The target is a YdhG-like domain-containing protein from Emticicia.

Target sequence: MNKYISIENFIESQEPLIATLMSQLRVTILNAHPKMIERFMFNTAMFGVKNEFCYFVVLKKNAGIEVGFHRGFQMSNEQGLLESKKRKFIHGVTFRDLEDFKKKEASFKEILQEAIILDDINEKSIFSEILQAGRKKKS

Starting antibody Fv, numbered sequentially along each chain: VH: QVQLVQSGAEVKKPGASVKVSCKASGYIFGEAIYHWVRQAPGQGLEWMGWIGLLFDDENYAQKVQGRVTMTADTSTSTAYMDLRSLRSDDTAVYYCARSNFFGLYVVWGQGTTVTVSS VL: DIVMTQTPLSLSVTPGQPASISCKSSQSLSKSNKNIMFYWYLQKPGQPPQLLIYEASKRASGVPDRFSGSGSGTDFTLKISRVEAEDVGIYYCMQLYVSDMTFGQGTKVEIK

This is the structural model for those sequences.
Amino acid sequence: MNKYISIENFIESQEPLIATLMSQLRVTILNAHPKMIERFMFNTAMFGVKNEFCYFVVLKKNAGIEVGFHRGFQMSNEQGLLESKKRKFIHGVTFRDLEDFKKKEASFKEILQEAIILDDINEKSIFSEILQAGRKKKS
Amino acid sequence: QVQLVQSGAEVKKPGASVKVSCKASGYIFGEAIYHWVRQAPGQGLEWMGWIGLLFDDENYAQKVQGRVTMTADTSTSTAYMDLRSLRSDDTAVYYCARSNFFGLYVVWGQGTTVTVSS
Amino acid sequence: DIVMTQTPLSLSVTPGQPASISCKSSQSLSKSNKNIMFYWYLQKPGQPPQLLIYEASKRASGVPDRFSGSGSGTDFTLKISRVEAEDVGIYYCMQLYVSDMTFGQGTKVEIK
């Protein structure tokens, strides 16, 4: 059974400062595109337009929130905010608190627009692409 | 080419514990969700839970909640399922299955037979 | 919990004839025309399950075109246009729409 029943329940269960940061991130992402949707799955919030392309991770010891981007490996990282953390596909942007968010806000909105463009120009979700590519290599 | 290799068959007595391992090779271990699914003799597939290294989180099926722990060791690319307080109805083949993010079940392990008998 | 109900539970088919398997979920598995988190698996004797259909209707790589999937919402169907000997096994539907994944009971397909 899931630990949380909804994104609202998930936000409410967090330490107050994390909950406030998460609410701000949620609003910022939802406002990035008129057709942005959110889904609650695997005990976190996921967002996308055509396909889901980003999600939240609460960092240990309430050190902040990482927004992970499924297509991070394809993104330019001109802002220098995307961190691979030795991941091949997902790169994330870390926000320690609201002060950190405000400093990164303009760059984060640019990153969101790049992710929206990547989502729009690709026919399939990154998961479908990886699945199909792996099967070709097995033949 | 991704492979999941599980630990060997186990025979246990009621009340014991079993820890099944699932070693991943040929792919990035930490960008995945590892599911555990079991199948009792002559029965269907029963989901037990997932551990998501992607999310640093886990979730367990209600039927095994409180008796199961799923863990992972990134240094050895190995996922584990530890089932405690074994009962005879825990006799089954235990599978690990790996999905990339929220993708399909791309790879299944070969299965680990666990037999619980007195 | 989402309950997945398969019918029939057993199917005996003359070689070369069609087969159809139904799976019904206790709640809708789609919020839009996209991202239908519904799957069909075949488990051959002594083997782990293998993926046949993903997103309700898309064939996995290497799956013959005699297999087709359809459906949305709560009602899903797997069709085999001409059953062959290698199609023997147990077919499972599966959902991943919520974080709890659930399987149907399985449909055993045999050649008569």
């Amino acid at each position: 059974m899931n630990k949380y029943i909804s994104i609202e329940n998930f936000i409410e269960s967090q330490e107050p400062l994390i909950a406030t940061l998460m609410s701000q991130l949620r609003v910022t992402i939802l406002n990035a595109h008129p057709k942005m949707i959110e889904r609650f799955m695997f005990n976190t919030a996921m967002f996308g337009v055509k396909n889901e392309f980003c999600y939240f991770v609460v960092l240990k010891k309430n050190a902040g929130i990482e927004v992970g981007f499924h297509r991070g490996f394809q993104m330019s990282n001109e802002q220098g905010l995307l961190e691979s953390k030795k991941r091949k596909f997902i790169h994330g942007v870390t926000f320690r608190d609201l002060e950190d968010f405000k400093k990164k806000e303009a760059s984060f909105k640019e990153i969101l627009q790049e992710a929206i463009i990547l989502d729009d120009i690709n026919e399939k979700s990154i998961f479908s692409e990886i699945l199909q590519a792996g099967r070709k290599k097995k033949s | 080419q991704v492979q999941l290799v599980q630990s060997g068959a186990e025979v246990k007595k009621p009340g014991a514990s079993v820890k099944v391992s699932c070693k991943a090779s040929g792919y990035i271990f930490g960008e995945a969700i590892y599911h555990w699914v079991r199948q009792a003799p002559g029965q269907g597939l029963e989901w037990m839970g997932w551990i998501g290294l992607l999310f640093d989180d886990e979730n367990y099926a209600q039927k095994v909640q409180g008796r199961v722990t799923m863990t992972a060791d990134t240094s050895t690319s190995t996922a584990y399922m530890d089932l405690r307080s074994l009962r005879s109805d825990d006799t089954a083949v235990y599978y690990c299955a790996r999905s990339n993010f929220f993708g399909l079940y791309v790879v299944w392990g070969q299965g680990t037979t666990v037999t619980v008998s007195s | 919990d989402i309950v997945m109900t398969q019918t029939p539970l057993s199917l005996s088919v003359t070689p070369g004839q069609p087969a159809s398997i139904s799976c019904k979920s206790s709640q809708s598995l789609s919020k839009s025309n996209k991202n239908i988190m519904f799957y069909w698996y075949l488990q051959k004797p002594g083997q782990p399950p293998q993926l046949l259909i993903y997103e309700a209707s898309k064939r996995a790589s290497g799956v013959p075109d005699r297999f087709s999937g359809s459906g949305s919402g709560t009602d899903f169907t797997l069709k085999i246009s001409r059953v062959e000997a290698e199609d023997v096994g147990i077919y499972y539907c599966m959902q991943l729409y919520v974080s709890d994944m659930t399987f149907g009971q399985g449909t055993k397909v045999e050649i008569k």

Every structure and binding outcome described here is a computational prediction, not a measurement.

What is your verdict on arginine in place of VH Trp50 with leucine in place of VH Gly103: a help, a hindrance, or neither? A hindrance to predicted binding. VH Trp50 rests against target Phe42 in the parent, and losing that aromatic pairing may matter, but this variant cannot be placed reliably on the target.

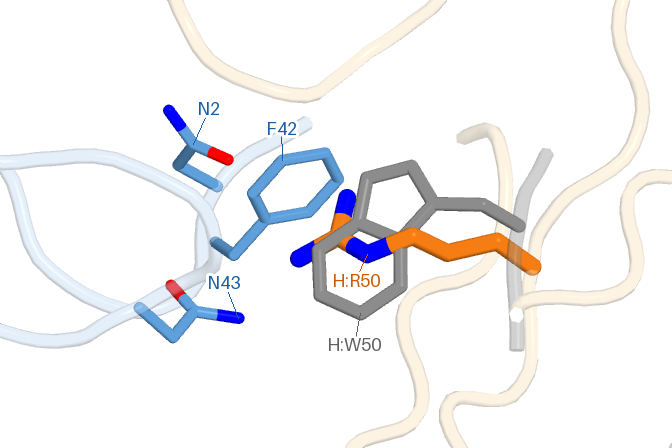
Arginine in place of VH Trp50, with target Asn2, Phe42 and Asn43 (old side chain gray, new orange, target blue). These views use one predicted model apiece and draw its polar contacts as dashes; the text counts only contacts that most of the models share.

Is it true that aspartate in place of VH Ile28 would leave binding unaffected? No, predicted binding rises, and this becomes the parent. Both residues touch target Lys88, but aspartate also hydrogen-bonds to its backbone, which an isoleucine side chain cannot do.

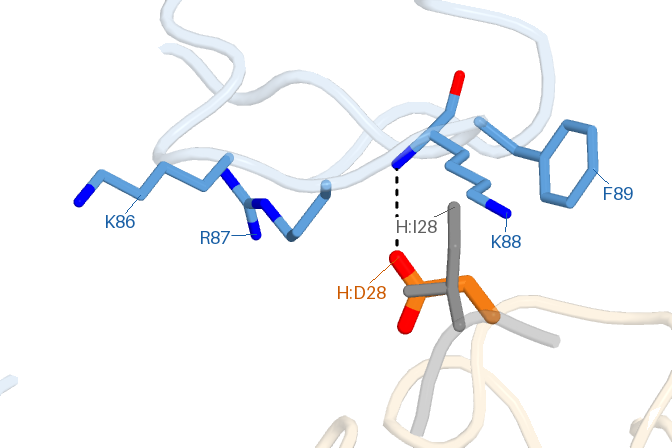
Aspartate in place of VH Ile28, with target Lys86 through Phe89.

Can you say whether leucines in place of VH Phe55 and VH Asn100, with tyrosine in place of VL Asp100, raise binding? They are predicted to, and all carry forward. VH Leu55 keeps target Phe42, Thr44 and Tyr55 but drops Met46. VH Leu100 only grazes target Phe127 and Ile130, though it may suit that nonpolar helix better than asparagine. VL Tyr100 gives up a hydrogen bond to target Met1. No single edit can be credited.

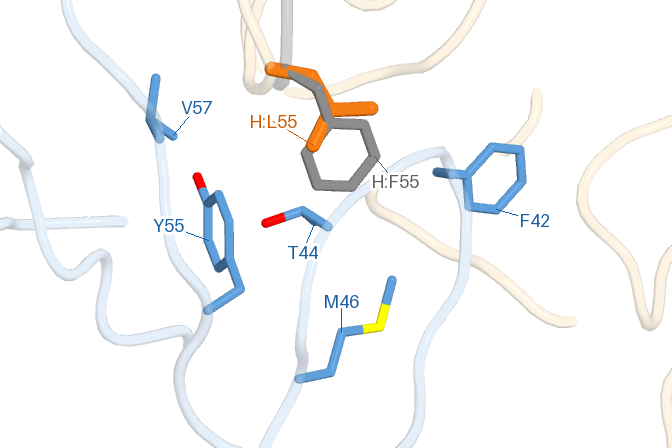
Leucine in place of VH Phe55, with target Phe42, Thr44 and Tyr55.

Is binding lost with glycine in place of VL Lys34? No, predicted binding is about the same, and the parent stays. The lysine only brushes target Lys50, so there is probably little to lose.

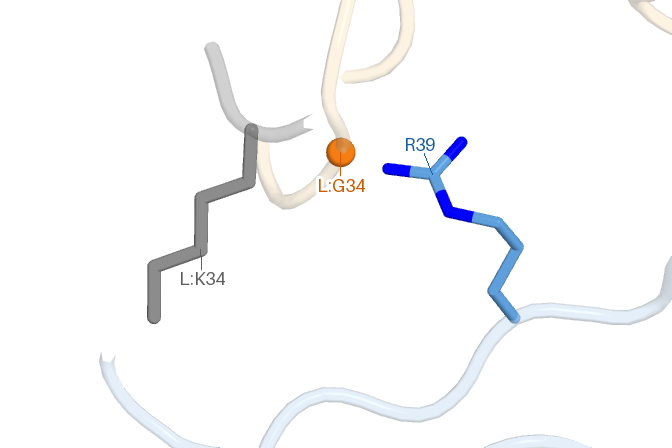
Glycine in place of VL Lys34, with target Arg39 and the parent overlaid on the new pose.

How do serine in place of VH Asp28 and glycine in place of VL Val98 affect recognition? Modelled recognition improves, and both are kept. VH Asp28 by now only skims the target's Lys88 loop, as does serine. VL position 98 bonds to target Asn2 through its backbone either way. These contacts do not explain the gain.

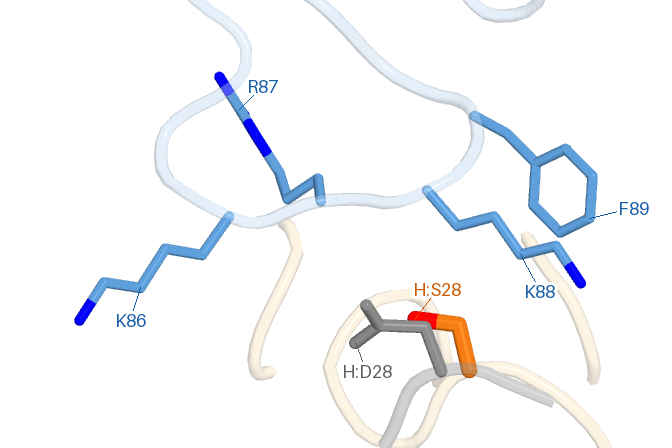
Serine in place of VH Asp28, with target Lys86 through Phe89.

Do phenylalanine in place of VH Tyr27, tyrosine in place of VH Glu31 and valine in place of VH Leu54 help, hinder, or neither? They greatly hinder predicted binding. VH Glu31's hydrogen bonds to the backbone of target Lys88, Phe89 and Ile90 vanish, plausibly because tyrosine cannot mimic a carboxylate. VH position 27 also leaves target Ile130 and Leu131, and VH position 54 loses its bond to target Tyr55.

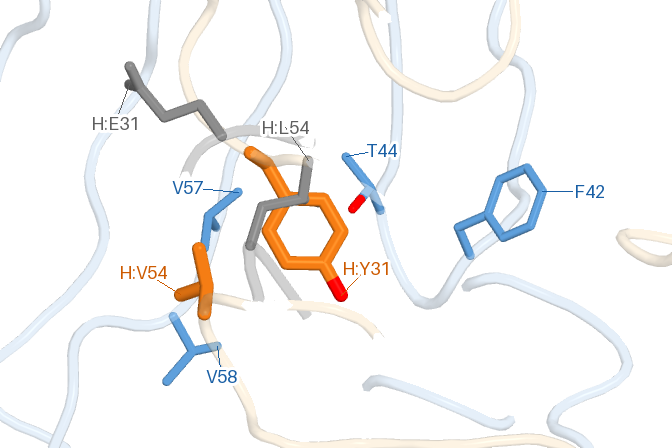
Tyrosine and valine in place of VH Glu31 and Leu54, with target Phe42, Thr44 and Val57 and the parent overlaid on the new pose.

Would isoleucine in place of VH Leu104 and leucine in place of VL Ser99 leave binding unaffected? No, predicted binding drops sharply. VH position 104 still touches target Phe127, but VL Leu99, lacking a hydroxyl, loses serine's hydrogen bond to the target Phe42 backbone. Its bulk may also disturb its neighbours, since VL Gly98 releases target Asn2.

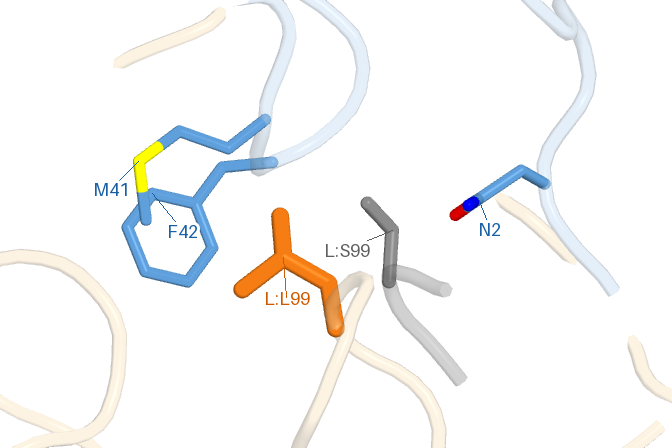
Leucine in place of VL Ser99, with target Asn2, Met41 and Phe42.

Does binding rise with threonine in place of VH Phe101, glycine in place of VL Ser61 and valine in place of VL Ser99? It doesn't; it is predicted to fall steeply. The edits remove a ring lying against target Phe89, Ile90 and the Phe127 helix, along with VL Ser99's hydroxyl. With no dependable model of the complex, the cause stays open.

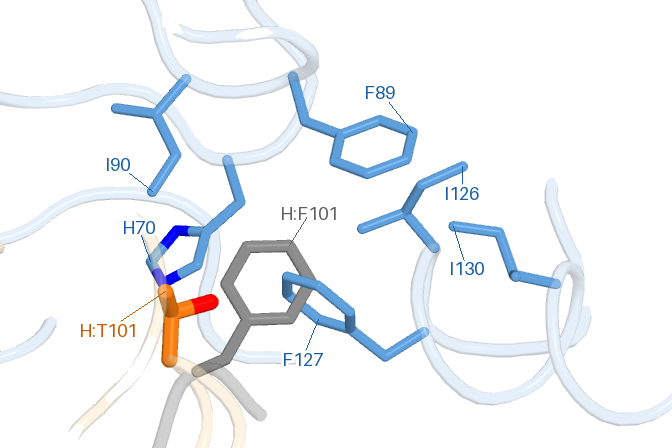
Threonine in place of VH Phe101, with target Phe89, Ile90, Phe127 and Ile130.

Is binding lost with glycine in place of VH Phe101, histidine in place of VH Gly103 and leucine in place of VL Lys34? No, a gain is predicted, making this the parent. VH Gly101 surrenders most of the ring's contacts, while VH His103 lightly touches target Met41 and Glu52, and VL Leu34 grazes target Ile37. VH Leu104 now reaches target Leu131, so the loop may settle differently, but the contacts offer no clear explanation.

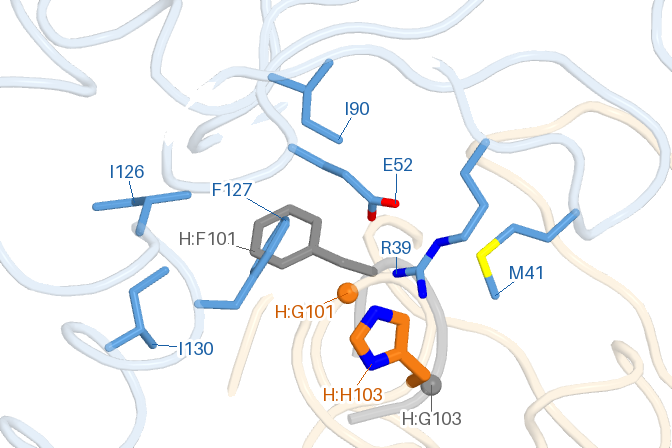
Glycine and histidine in place of VH Phe101 and Gly103, with target Met41, Glu52 and Phe127.

Could you help me understand what asparagine in place of VL Ser99 does to recognition? Predicted recognition suffers. Asparagine keeps the bond to the target Phe42 backbone and adds others to target Asn2 and Asn43, so the contacts alone would mislead. Perhaps burying a larger polar group costs more than those bonds repay.

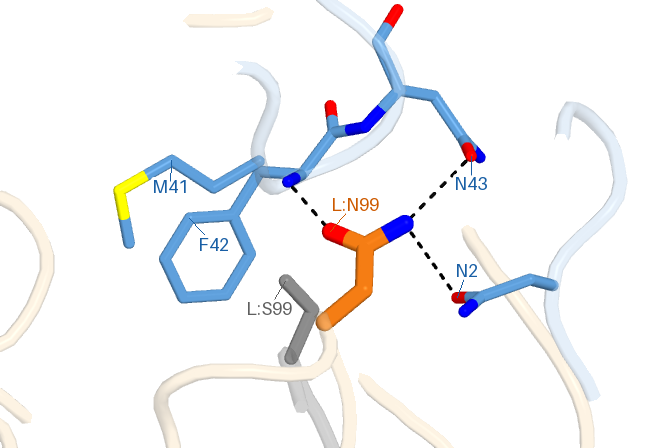
Asparagine in place of VL Ser99, with target Asn2, Phe42 and Asn43.

What is your verdict on tryptophan in place of VH Phe102, proline in place of VL Asn35 and asparagine in place of VL Lys58? A predicted hindrance. Tryptophan keeps the ring's contacts and bonds to target His70, proline's backbone bonds to target Arg39, and VL position 58 makes no lasting contact. Losses elsewhere, including VH Leu54's bond to target Tyr55, may outweigh these additions.

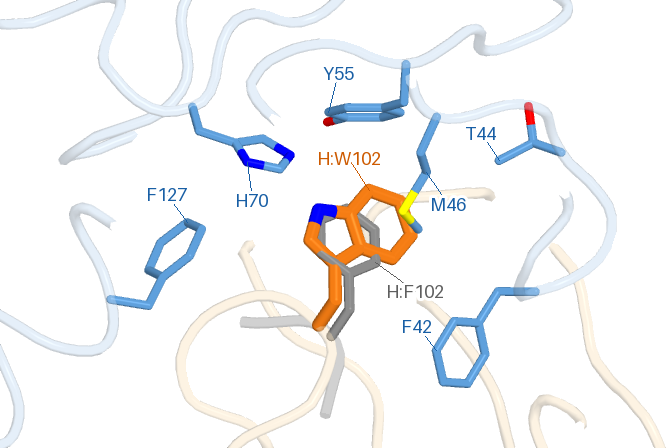
Tryptophan in place of VH Phe102, with target Phe42, Met46, Tyr55 and His70.

Is it true that tyrosine in place of VL Met37, histidine in place of VL Tyr97 and asparagine in place of VL Ser99 make no difference? No, computed binding drops. Tyrosine adds a hydrogen bond to target Glu52, and histidine brushes target Arg39 and Met41. Asparagine again bonds to target Asn2 and, being unfavorable alone, may account for the decline.

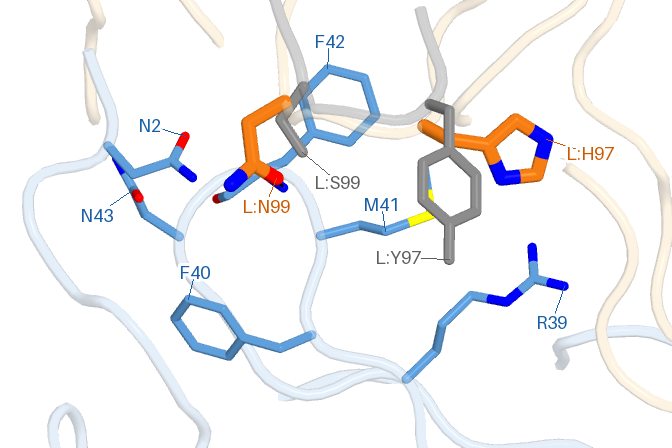
Asparagine and histidine in place of VL Ser99 and Tyr97, with target Asn2, Arg39, Met41 and Phe42.

Would you say that glutamate in place of VH Asp56, tryptophan in place of VH Tyr105 and leucine in place of VL Ser99 raise binding? They don't; predicted binding is far lower. The binder shifts, and each position loses an interaction: respectively, the salt bridge to target Lys60, the contact with target Leu131 and the bond to the target Phe42 backbone. Any of these could contribute.

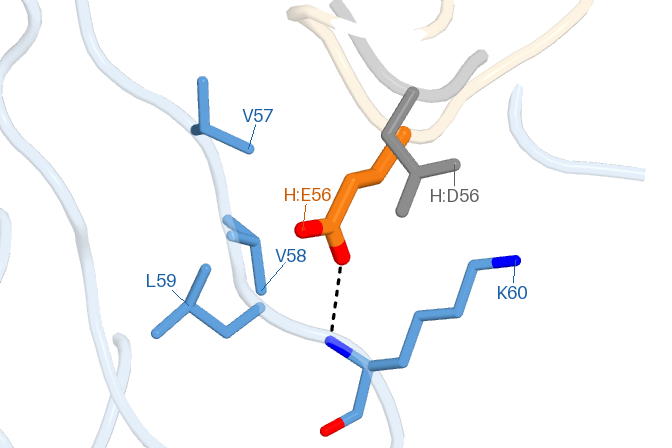
Glutamate in place of VH Asp56, with target Val57 through Lys60.

Is binding lost with leucine in place of VL Ala60 and asparagine in place of VL Ser99? Yes, modelled binding declines. Leucine meets target Leu131 and Arg135, where alanine scarcely reaches the latter, but VL Arg59 loses its backbone bond to that arginine. Asparagine again bonds to target Asn2 and Asn43, and probably brings its earlier penalty.

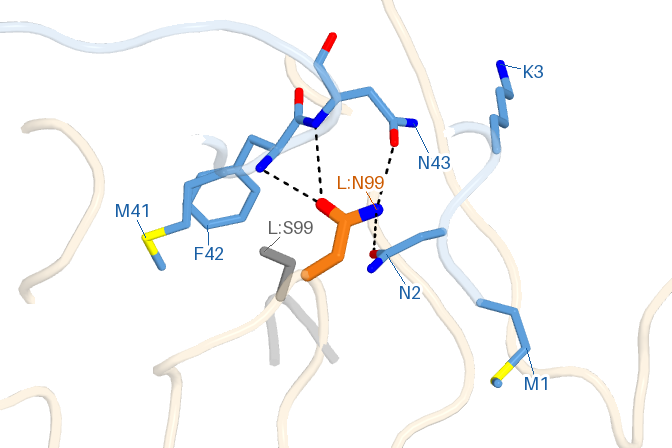
Asparagine in place of VL Ser99, with target Met1 through Lys3 and Met41 through Asn43.

What happens to recognition with glycine in place of VL Leu34, tyrosine in place of VL Met37 and asparagine in place of VL Ser99? It is predicted to suffer badly. Glycine loses a faint touch on target Ile37, while tyrosine bonds to target Arg39 and asparagine to target Asn43. The backbone bonds from VL Arg59 to target Arg135 and VL Gly98 to target Asn2 disappear, suggesting a poorer overall fit.

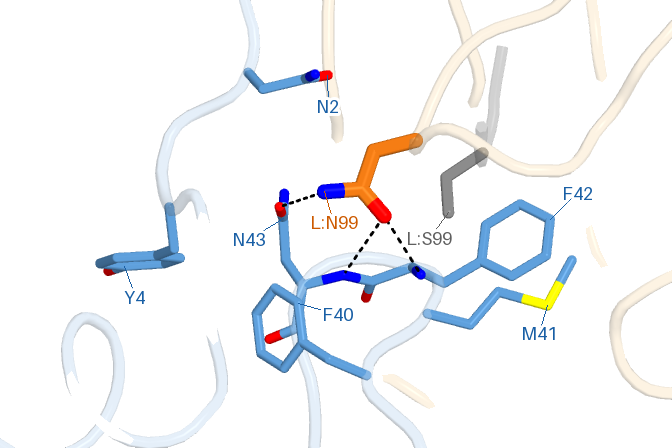
Asparagine in place of VL Ser99, with target Asn2, Tyr4, Phe42 and Asn43.

Are tyrosine in place of VL Met37 and isoleucine in place of VL Leu96 a help, a hindrance, or neither? A hindrance, by prediction. They keep their contacts with target Met41 and Phe42, and tyrosine adds a bond to target Glu52. However, VH Tyr27 leaves target Ile130 and VL Arg59 releases target Arg135, so the local gain may come at the helix's expense.

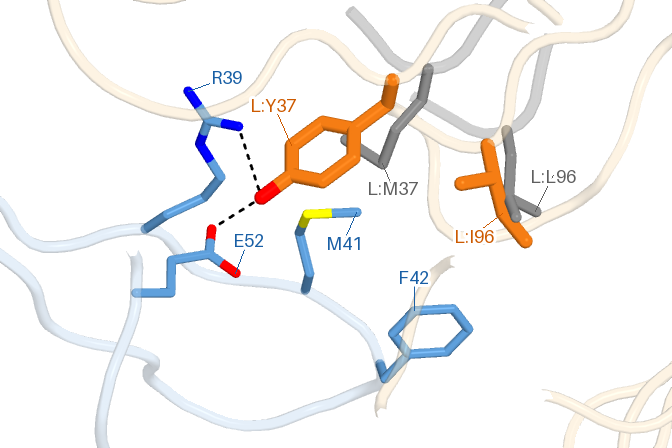
Tyrosine and isoleucine in place of VL Met37 and Leu96, with target Arg39, Met41, Phe42 and Glu52.

The best design is therefore the variant that introduces VH Gly101, VH His103 and VL Leu34, inheriting VH Ser28, Leu55 and Leu100 and VL Gly98 and Tyr100. It is predicted to bind far better than the start, with a confidently modelled interface.

Final sequence: VH: QVQLVQSGAEVKKPGASVKVSCKASGYSFGEAIYHWVRQAPGQGLEWMGWIGLLLDDENYAQKVQGRVTMTADTSTSTAYMDLRSLRSDDTAVYYCARSLGFHLYVVWGQGTTVTVSS VL: DIVMTQTPLSLSVTPGQPASISCKSSQSLSKSNLNIMFYWYLQKPGQPPQLLIYEASKRASGVPDRFSGSGSGTDFTLKISRVEAEDVGIYYCMQLYGSYMTFGQGTKVEIK

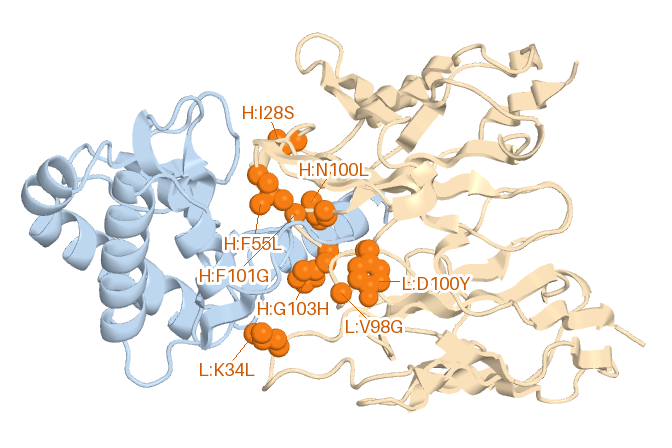
The final complex, with the target pale blue, the binder pale orange and side chains that differ from the start as orange spheres.

What does this target want from a binder? The predictions favor nonpolar side chains around target Phe42, supplied by VH Ile33, Trp50, Leu55 and Phe102 and VL Leu96. They also favor leucines and aromatics along the target helix bearing Phe127, Ile130 and Leu131, here VH Tyr27, Leu100, Leu104 and Tyr105. A ring at VH position 101 appears dispensable, at least alongside its companion edits.

The favored polar anchors are acidic: VH Glu31 for the backbone of target Lys88 through Ile90, VH Asp56 for target Lys60, and VH Asp57 for target Lys3. At VL position 99, the predictions prefer serine, small and able to bond to the target Phe42 backbone. They argue against asparagine there and, less directly because these edits never appear alone, against leucine or valine there and tyrosine in place of VL Met37. Extra hydrogen bonds do not guarantee better predicted binding, especially when existing contacts give way.